# A minibinder for an unannotated Jatrophihabitans protein

A tryptophan on one of the target's strands is the landmark of this site. Around it lie prolines, a glycine-rich loop, and a helix bearing both valines and glutamates. The target is an unannotated protein from an uncultured Jatrophihabitans sp., and the binder is a helical minibinder of 75 residues.

Target sequence: MSNPSYHVVSFAADFDLGSFDFGEAGYNDWLTRHASASVKAGVCAVYLLIERLPHRERVVGYFAINPTQVVREQAPLSLSRGWPLSVPAWNLGKLAVHVDLRVDKDAQWGRQLLREALETIVRVADVGGGKVIVVDADNPGLLDFYTRNGFKATGNDRDLSLYMKVSTARKAFNS

Starting binder: MTEKEIKSEIRRRKTAVKILEVAKNFPDLKELSFEEVHKRFPDVTEEDFNEVLKRLRKVLKRYGKDSSIGKILFN

Backbone model:
């Protein structure tokens, strides 16, 4: 009996996108209804986590990144000291793991996919620039998840954005 | 950085996303030309294409196909 293998690949519409289930329609619908147009327009880059077995393949995760900028006044003071009025950034717009993988608490698939996303951003920043990684938490659980993984909030409880320097992420992969 | 330099950096990151999208259809990056990218994305300038492609080649040479960007381009 073979074990599944897992691969991060560039988005393509010919993958079975309907096999992905985050457990919330918004994340499922974004992948099936919006990702292709965004990629074709060059607005964002999307990457899929593919579970592969000899007789089946399915989408079990994804993340999306897009270029943006961060206004100094919106960023945490610990990060924004010495910045110009705004700095080039990468937005981690979506990061999602299939419900089936989340039941395996020991594997921590969310953290593993986040690490893949962060390394991807670091390498894309080496190509296109960018100093900061931004993510918007949709809820308190995601806020806690990103905080535990090295992102910093502003301290304003109405602001769900979290921030990490690209330099901080790079150290995690080169140390 | 000035506002002009910030806008230029934003443009280059957008160019990077667009080049990565086109590059997945070109297993040999020597075959990836400005004309191929510009045909798909007319707002990409030749200056930005040249700078981003130069950086992409350096990243691939330094970190290899086992890096995240290598795995994405060659898988």
């Amino acid at each position: 009996m073979s074990n599944p293998s897992y691969h991060v690949v560039s988005f393509a519409a010919d993958f079975d996108l309907g096999s992905f289930d985050f457990g919330e329609a918004g994340y499922n619908d974004w992948l099936t209804r919006h990702a292709s147009a965004s990629v074709k327009a060059g607005v964002c880059a999307v990457y899929l986590l593919i579970e592969r077995l000899p007789h089946r393949e399915r989408v079990v995760g994804y993340f999306a990144i897009n270029p943006t900028q961060v206004v100094r006044e919106q960023a945490p003071l610990s990060l924004s000291r010495g910045w110009p009025l705004s700095v080039p950034a990468w937005n981690l717009g979506k990061l999602a793991v299939h419900v089936d993988l989340r039941v395996d608490k020991d594997a921590q698939w969310g953290r593993q996919l986040l690490r893949e996303a962060l390394e991807t951003i670091v390498r894309v920043a080496d190509v296109g620039g960018g100093k900061v990684i931004v993510v918007d938490a949709d809820n308190p659980g995601l806020l806690d998840f990103y905080t535990r993984n090295g992102f910093k909030a502003t301290g304003n409880d109405r602001d769900l954005s979290l921030y990490m320097k690209v330099s901080t992420a790079r150290k995690a992969f080169n140390s | 950085m000035t506002e002009k330099e910030i806008k230029s950096e934003i443009r280059r990151r957008k160019t990077a996303v667009k080049i990565l999208e086109v590059a997945k259809n070109f297993p040999d990056l020597k075959e990836l030309s400005f004309e191929e990218v510009h045909k798909r994305f007319p707002d990409v300038t030749e200056e930005d294409f040249n700078e981003v492609l130069k950086r992409l080649r350096k990243v691939l040479k330094r970190y290899g196909k086992d890096s995240s960007i290598g795995k994405i381009l060659f898988n």

All structures and effects described here are computed predictions, with no binding measurements behind them. Each round alters the parent, meaning the best design so far, and is judged against it.

At the start, the binder's first helix lies across target Pro67, Trp90 and the Gly128–Gly130 loop. Its third helix meets target Arg123 and Val127, and its fourth reaches target Glu116 and Glu119.

## Round 1: Arg12→Lys and Leu20→Ala

Arg12→Lys and Leu20→Ala, both in the first helix, are together expected to hurt badly. In the parent, binder Arg12 grazes target Gly128 and Leu20 rests on target Val124, but the variant cannot be placed reliably. Shortening the leucine may uncover a hydrophobic spot, though the changes cannot be judged separately. Neither is kept.

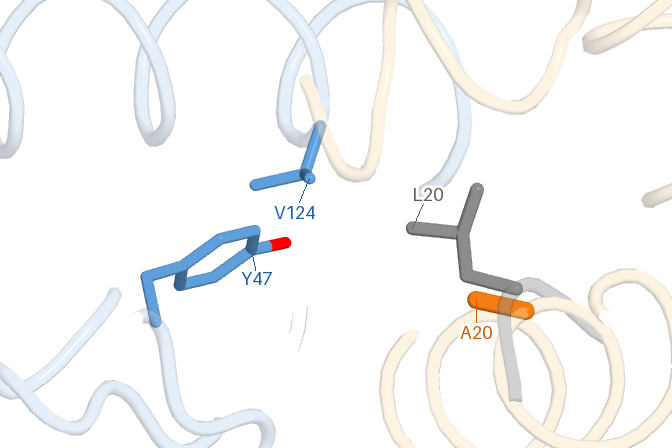
Leu20→Ala beside target Tyr47 and Val124, with the old side chain in gray, the new one in orange and target residues in blue. Only one of the repeated predictions is pictured each time, with dashes for its possible hydrogen bonds; the text counts only contacts that most of the models share.

## Round 2: Ala16→Ser and Arg40→Lys

Pairing Ala16→Ser in the first helix with Arg40→Lys in the second is expected to hurt, so the parent stays. Binder Ala16 lightly brushes target Val127 and Gly128, as Arg40 does target Val39 and Lys40. The variant's position on the target is uncertain. A hydroxyl may be unwelcome beside a valine, but the lysine could also be responsible.

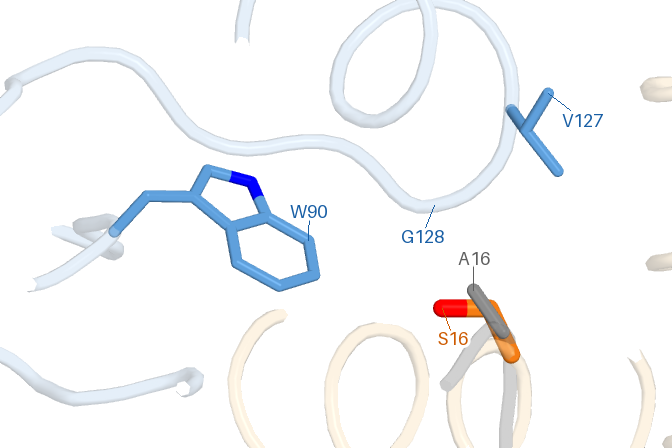
Ala16→Ser, overlaid on the parent's pose, with target Trp90, Val127 and Gly128.

## Round 3: Glu9→Val and Lys71→Arg

Glu9→Val and Lys71→Arg are jointly expected to help, and both carry forward. In the first helix, the glutamate only skims target Pro88, Gly128 and Gly129, whereas valine settles against Pro88 and Gly129. In the fourth, lysine forms a salt bridge with target Glu116, and arginine extends that pairing to Glu119.

Either could account for the gain. A compact nonpolar group suits a proline ring, and arginine's broad charged tip can span neighboring carboxylates.

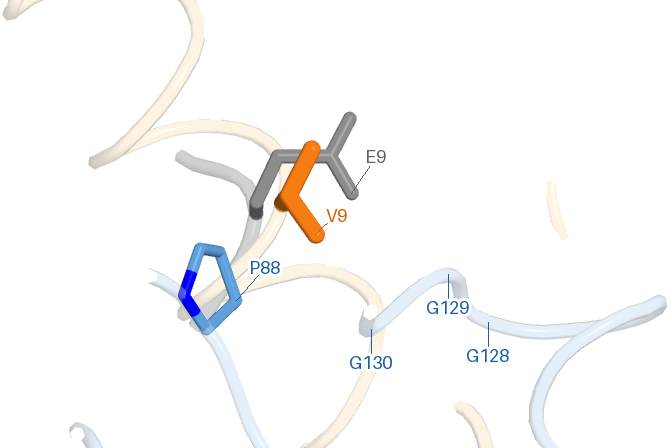
Glu9→Val with target Pro88 and Gly128 through Gly130.

## Round 4: Phe41→Met

On its own, Phe41→Met is expected to hurt severely, and it is dropped. The phenylalanine projects from a binder loop onto target Ala41 and Gly42; with methionine, no dependable arrangement of the complex emerges. A flat, rigid ring probably covers these small residues better than a flexible chain can.

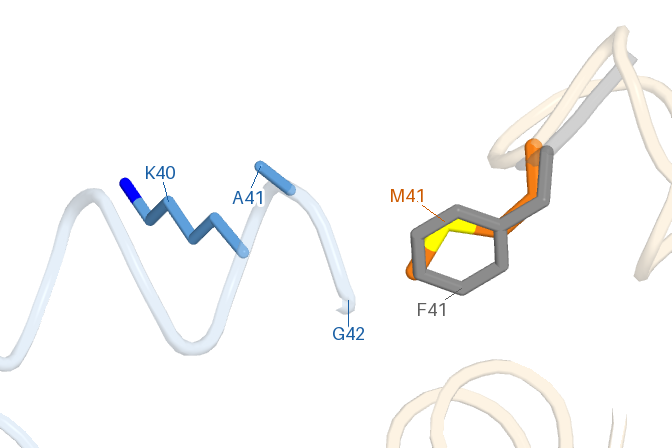
Phe41→Met next to target Lys40, Ala41 and Gly42.

## Round 5: Ser68→Ala

Ser68→Ala, in the fourth helix, is expected to help and joins the parent. The serine touches target Glu119 and hydrogen-bonds to the backbone of Glu119 and Thr120, while alanine sits against those same residues without a hydroxyl. Alanine's stronger preference for helices, and the lower cost of burying a methyl group, may explain the benefit.

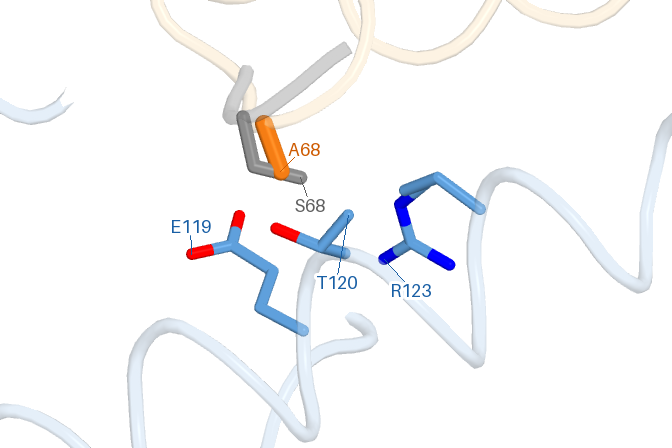
Ser68→Ala with target Glu119, Thr120 and Arg123.

## Round 6: Ala16→Leu

The first-helix change Ala16→Leu is expected to help. Where alanine scarcely reaches target Val127 and Gly128, leucine contacts Trp90, Val124 and Val127. Binder Lys14 loses touch with target Pro67, and binder Leu20 with target Val124, but filling this hydrophobic space apparently outweighs those losses. Leu16 is retained.

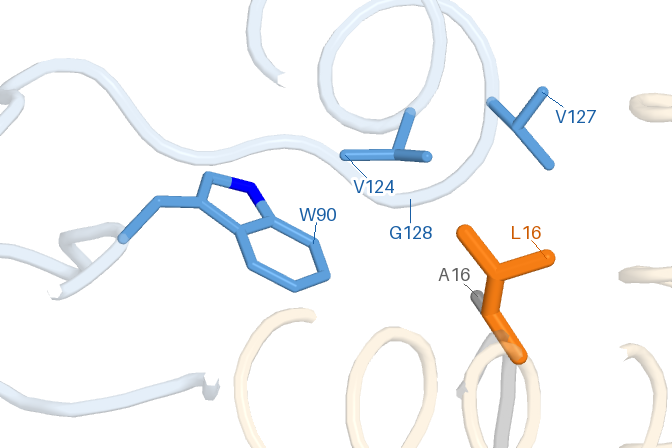
Ala16→Leu among target Trp90, Val124, Val127 and Gly128.

## Round 7: Phe41→Trp and Arg71→Leu

Made together, Phe41→Trp and Arg71→Leu are expected to hurt greatly, and the parent stands. Tryptophan preserves the binder loop's contact with target Ala41 and Gly42 and adds a hydrogen bond to the Ala41 backbone. Leucine gives up the salt bridges to target Glu116 and Glu119 and finds no lasting partner. The lost charge is the likelier cause, though tryptophan is never tested alone.

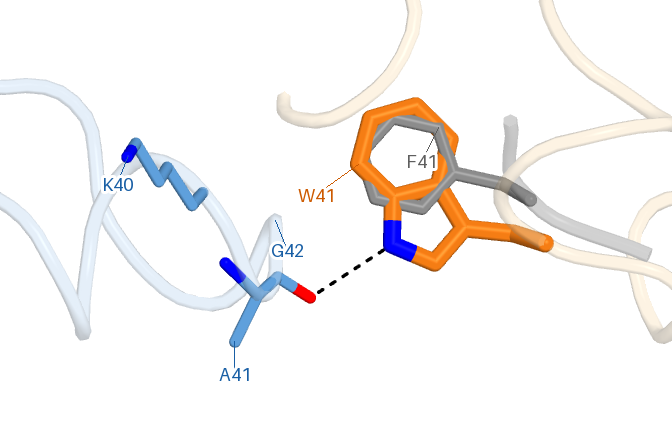
Phe41→Trp beside target Lys40, Ala41 and Gly42.

## Round 8: Arg12→Glu

Reversing a first-helix charge with Arg12→Glu is expected to hurt sharply, so arginine stays. In this parent it lies against target Gly128 and hydrogen-bonds to its backbone, while the variant has no well-defined placement. Gly128 ends a target helix, where exposed carbonyl oxygens could repel a carboxylate.

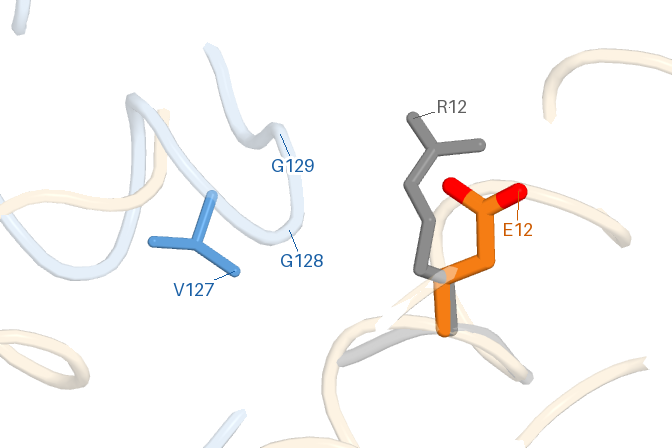
Arg12→Glu, superimposed on the parent's pose, with target Val127, Gly128 and Gly129.

## Round 9: Arg12→Ala

Arg12→Ala is expected to make little difference and is not adopted. Alanine still touches target Gly128, without the hydrogen bond. Binder Arg13 gains a hydrogen bond to target Gln69, while binder Ile6 and Leu16 lose contact with target Pro88 and Trp90, respectively.

Arginine thus looks dispensable here, which suggests that glutamate brings a penalty of its own. It also casts suspicion on Leu20→Ala in round 1, without proving the case.

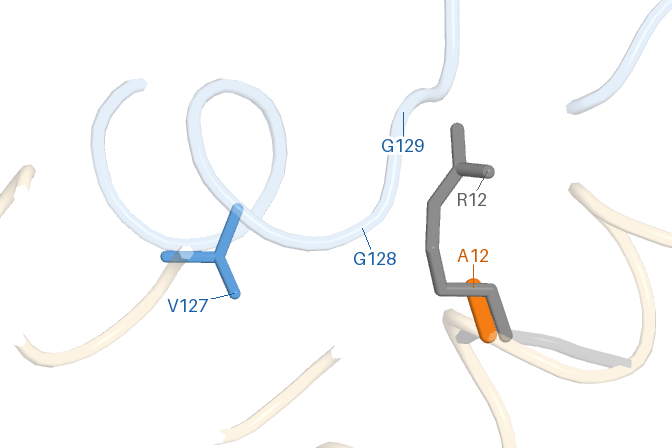
Arg12→Ala near target Val127, Gly128 and Gly129.

## Round 10: Arg71→Glu

In the fourth helix, Arg71→Glu is expected to hurt a great deal and is discarded. The salt bridges to target Glu116 and Glu119 disappear, and the new glutamate makes no consistent contact, presumably because like charges repel. A new hydrogen bond from binder Tyr63 to target Asp126 does not compensate.

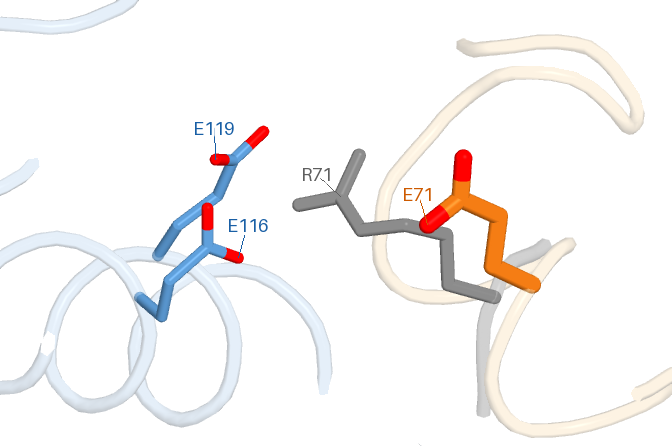
Arg71→Glu with target Glu116 and Glu119.

## Round 11: Leu56→Val

Leu56→Val, in the third helix, is expected to hurt heavily, and leucine remains. Either side chain touches target Val127, so that contact does not explain the result. The losses appear elsewhere, as binder Ile6, Leu16 and Ile69 part from target Pro88, Trp90 and Arg123, respectively. Valine is shorter and branches close to the backbone, which may disturb how the binder's helices fit together.

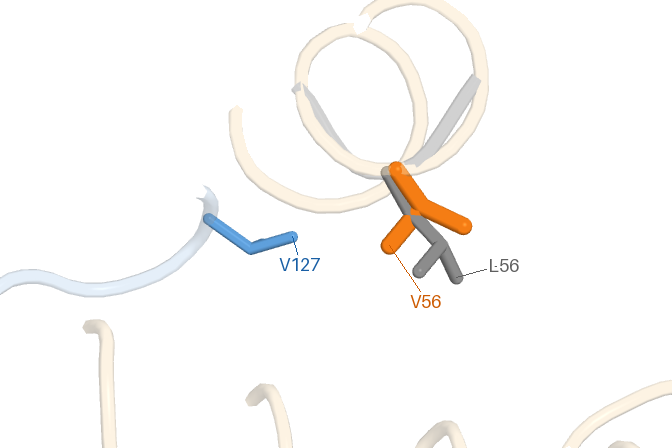
Leu56→Val beside target Val127.

## Round 12: Ala68→Met

Ala68→Met is expected to hurt markedly and is left behind. Alanine sits against target Glu119 and hydrogen-bonds to it through its own backbone. Methionine spreads over target Glu116 and Glu119, while binder Arg71 loses its salt bridges to them and binder Asn75 leaves target Val9. The longer chain seems to crowd out a neighbor's more valuable interactions.

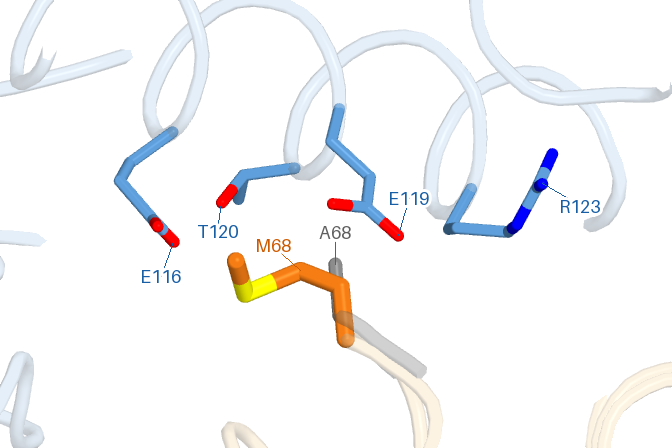
Ala68→Met with target Glu116, Glu119, Thr120 and Arg123.

## Round 13: Leu16→Tyr

Introducing a ring with Leu16→Tyr is expected to hurt severely, so the parent is unchanged. Leucine fits among target Trp90, Val124 and Val127, whereas the tyrosine variant finds no convincing seat on the target. Given the results with alanine and serine, this space probably favors a medium nonpolar group and cannot accommodate a bulky ring with a polar tip.

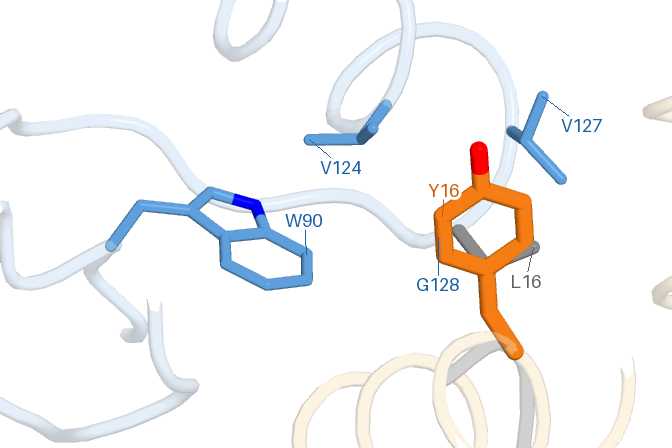
Leu16→Tyr among target Trp90, Val124, Val127 and Gly128.

## Round 14: Arg71→Gln

Arg71→Gln is expected to hurt, though less than glutamate at this position, and is not kept. Glutamine replaces the salt bridges to target Glu116 and Glu119 with no stable contact, and binder Asn75 slips off target Val9. The pattern fits an electrostatic reading: a neutral polar group forfeits attraction, and an acidic one adds repulsion.

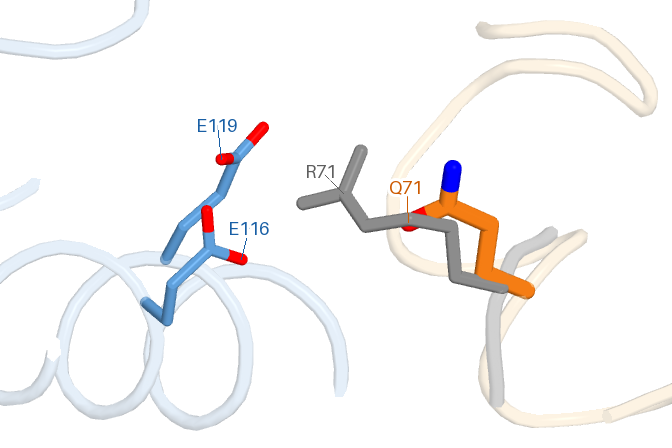
Arg71→Gln near target Glu116 and Glu119.

## Round 15: Asn75→Glu

At the binder's C-terminus, Asn75→Glu is expected to hurt, so asparagine stays. It rests on target Val9, while glutamate only grazes the target strand from Val8 to Ser10. Binder Arg40 gains contact with target Lys40, and binder Ile69 loses target Arg123. A charged side chain may prefer water to this valine-bearing surface.

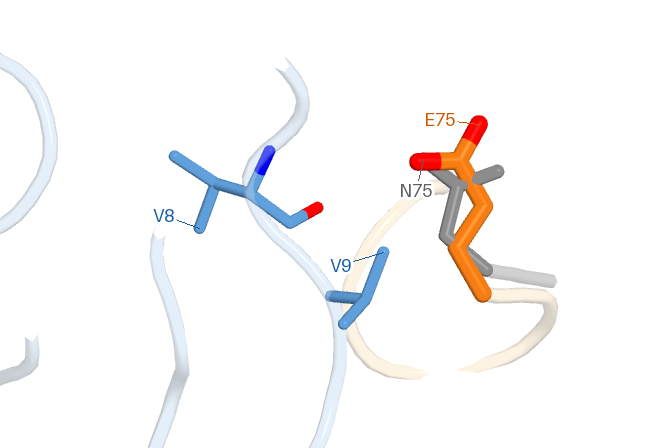
Asn75→Glu beside target Val8 and Val9.

## Round 16: Arg13→Met

Arg13→Met, in the first helix, is expected to help greatly and enters the parent. Arginine contacts target Pro67, Pro88, Trp90, Gly128 and Gly129, with hydrogen bonds to the backbone of Thr68 and Ala89. Methionine gives up those bonds and Pro88, keeps the rest, and also presses against target Ala89 and Gly130. Nearby, binder Ile10 reaches target Pro88 and binder Lys14 regains target Pro67, although binder Leu16 loses target Trp90.

Burying a charge in this largely nonpolar recess probably costs more than arginine's hydrogen bonds repay. Methionine offers a long, adaptable chain that sheds water far more easily.

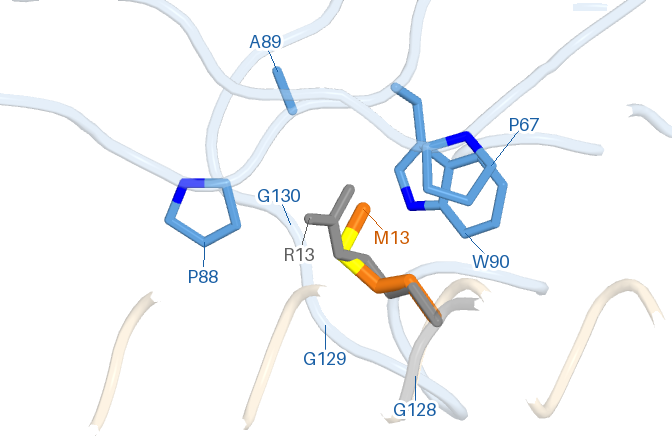
Arg13→Met with target Pro67, Pro88, Ala89, Trp90 and Gly128 through Gly130.

## Round 17: Arg55→Lys

The third-helix change Arg55→Lys is expected to be roughly neutral, and the parent holds. Lysine keeps the contact with target Val127 but lacks arginine's hydrogen bond to its backbone. Binder Arg12 and Met13 also let go of target Gly128, while binder Val17 picks up target Gly42. Covering Val127 may matter more than bonding to it.

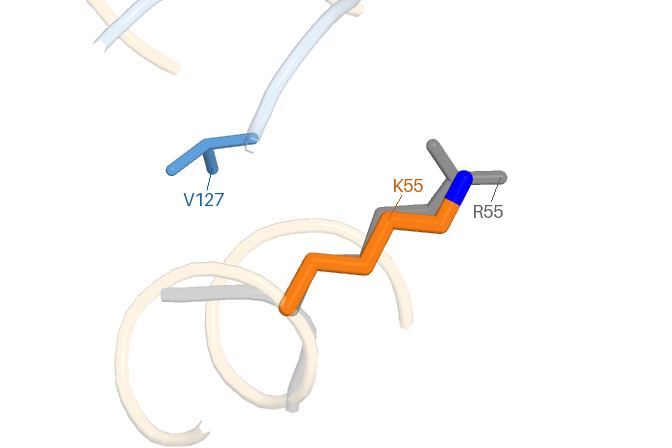
Arg55→Lys next to target Val127.

## Round 18: Ile10→Asn

Ile10→Asn, in the first helix, is expected neither to help nor to hurt appreciably, and is not carried forward. Isoleucine leans on target Gln69 and Pro88. Asparagine stays against Gln69 and hydrogen-bonds to it and to the target's Thr68 backbone, but leaves Pro88. The polar gains appear to balance the lost packing.

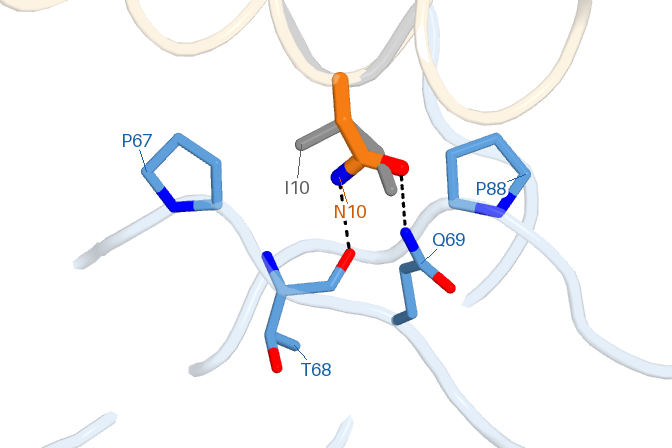
Ile10→Asn with target Pro67, Thr68, Gln69 and Pro88.

## The resulting design

The best design overall comes from round 16 and carries Glu9→Val, Arg13→Met, Ala16→Leu, Ser68→Ala and Lys71→Arg. Together these changes are expected to help greatly relative to the start, and the interface is predicted with confidence.

Final binder: MTEKEIKSVIRRMKTLVKILEVAKNFPDLKELSFEEVHKRFPDVTEEDFNEVLKRLRKVLKRYGKDSAIGRILFN

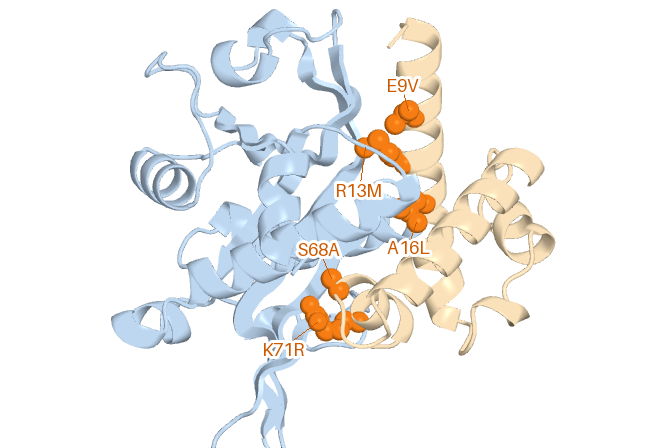
The whole final complex, with the target in pale blue, the binder in pale orange and side chains that differ from the start as orange spheres.

## What this target wants

The predictions favor a nonpolar face on the binder's first helix. Methionine at 13, beside target Trp90 and the glycine loop, gives the clearest gain. Leucine at 16 covers target Val124 and Val127, and Val17 supports the patch without having been varied. Valine at 9 plausibly suits target Pro88, though its effect is never separated from that of Arg71.

Opposite target Glu116 and Glu119, the predictions favor a positive charge at binder position 71, with a small alanine at 68 leaving it room. They also favor keeping binder Phe41 over target Ala41 and Gly42, Leu56 against target Val127 and, less certainly, Leu20. Binder positions 10, 12 and 55 are more forgiving, accepting asparagine, alanine and lysine, respectively.

The choices predicted to hurt in the binder are glutamate at 12, 71 or 75, loss of the charge at 71, tyrosine at 16, methionine at 41 or 68, and valine at 56. Across the site, well-sized nonpolar side chains and complementary charge appear to matter more than additional hydrogen bonds.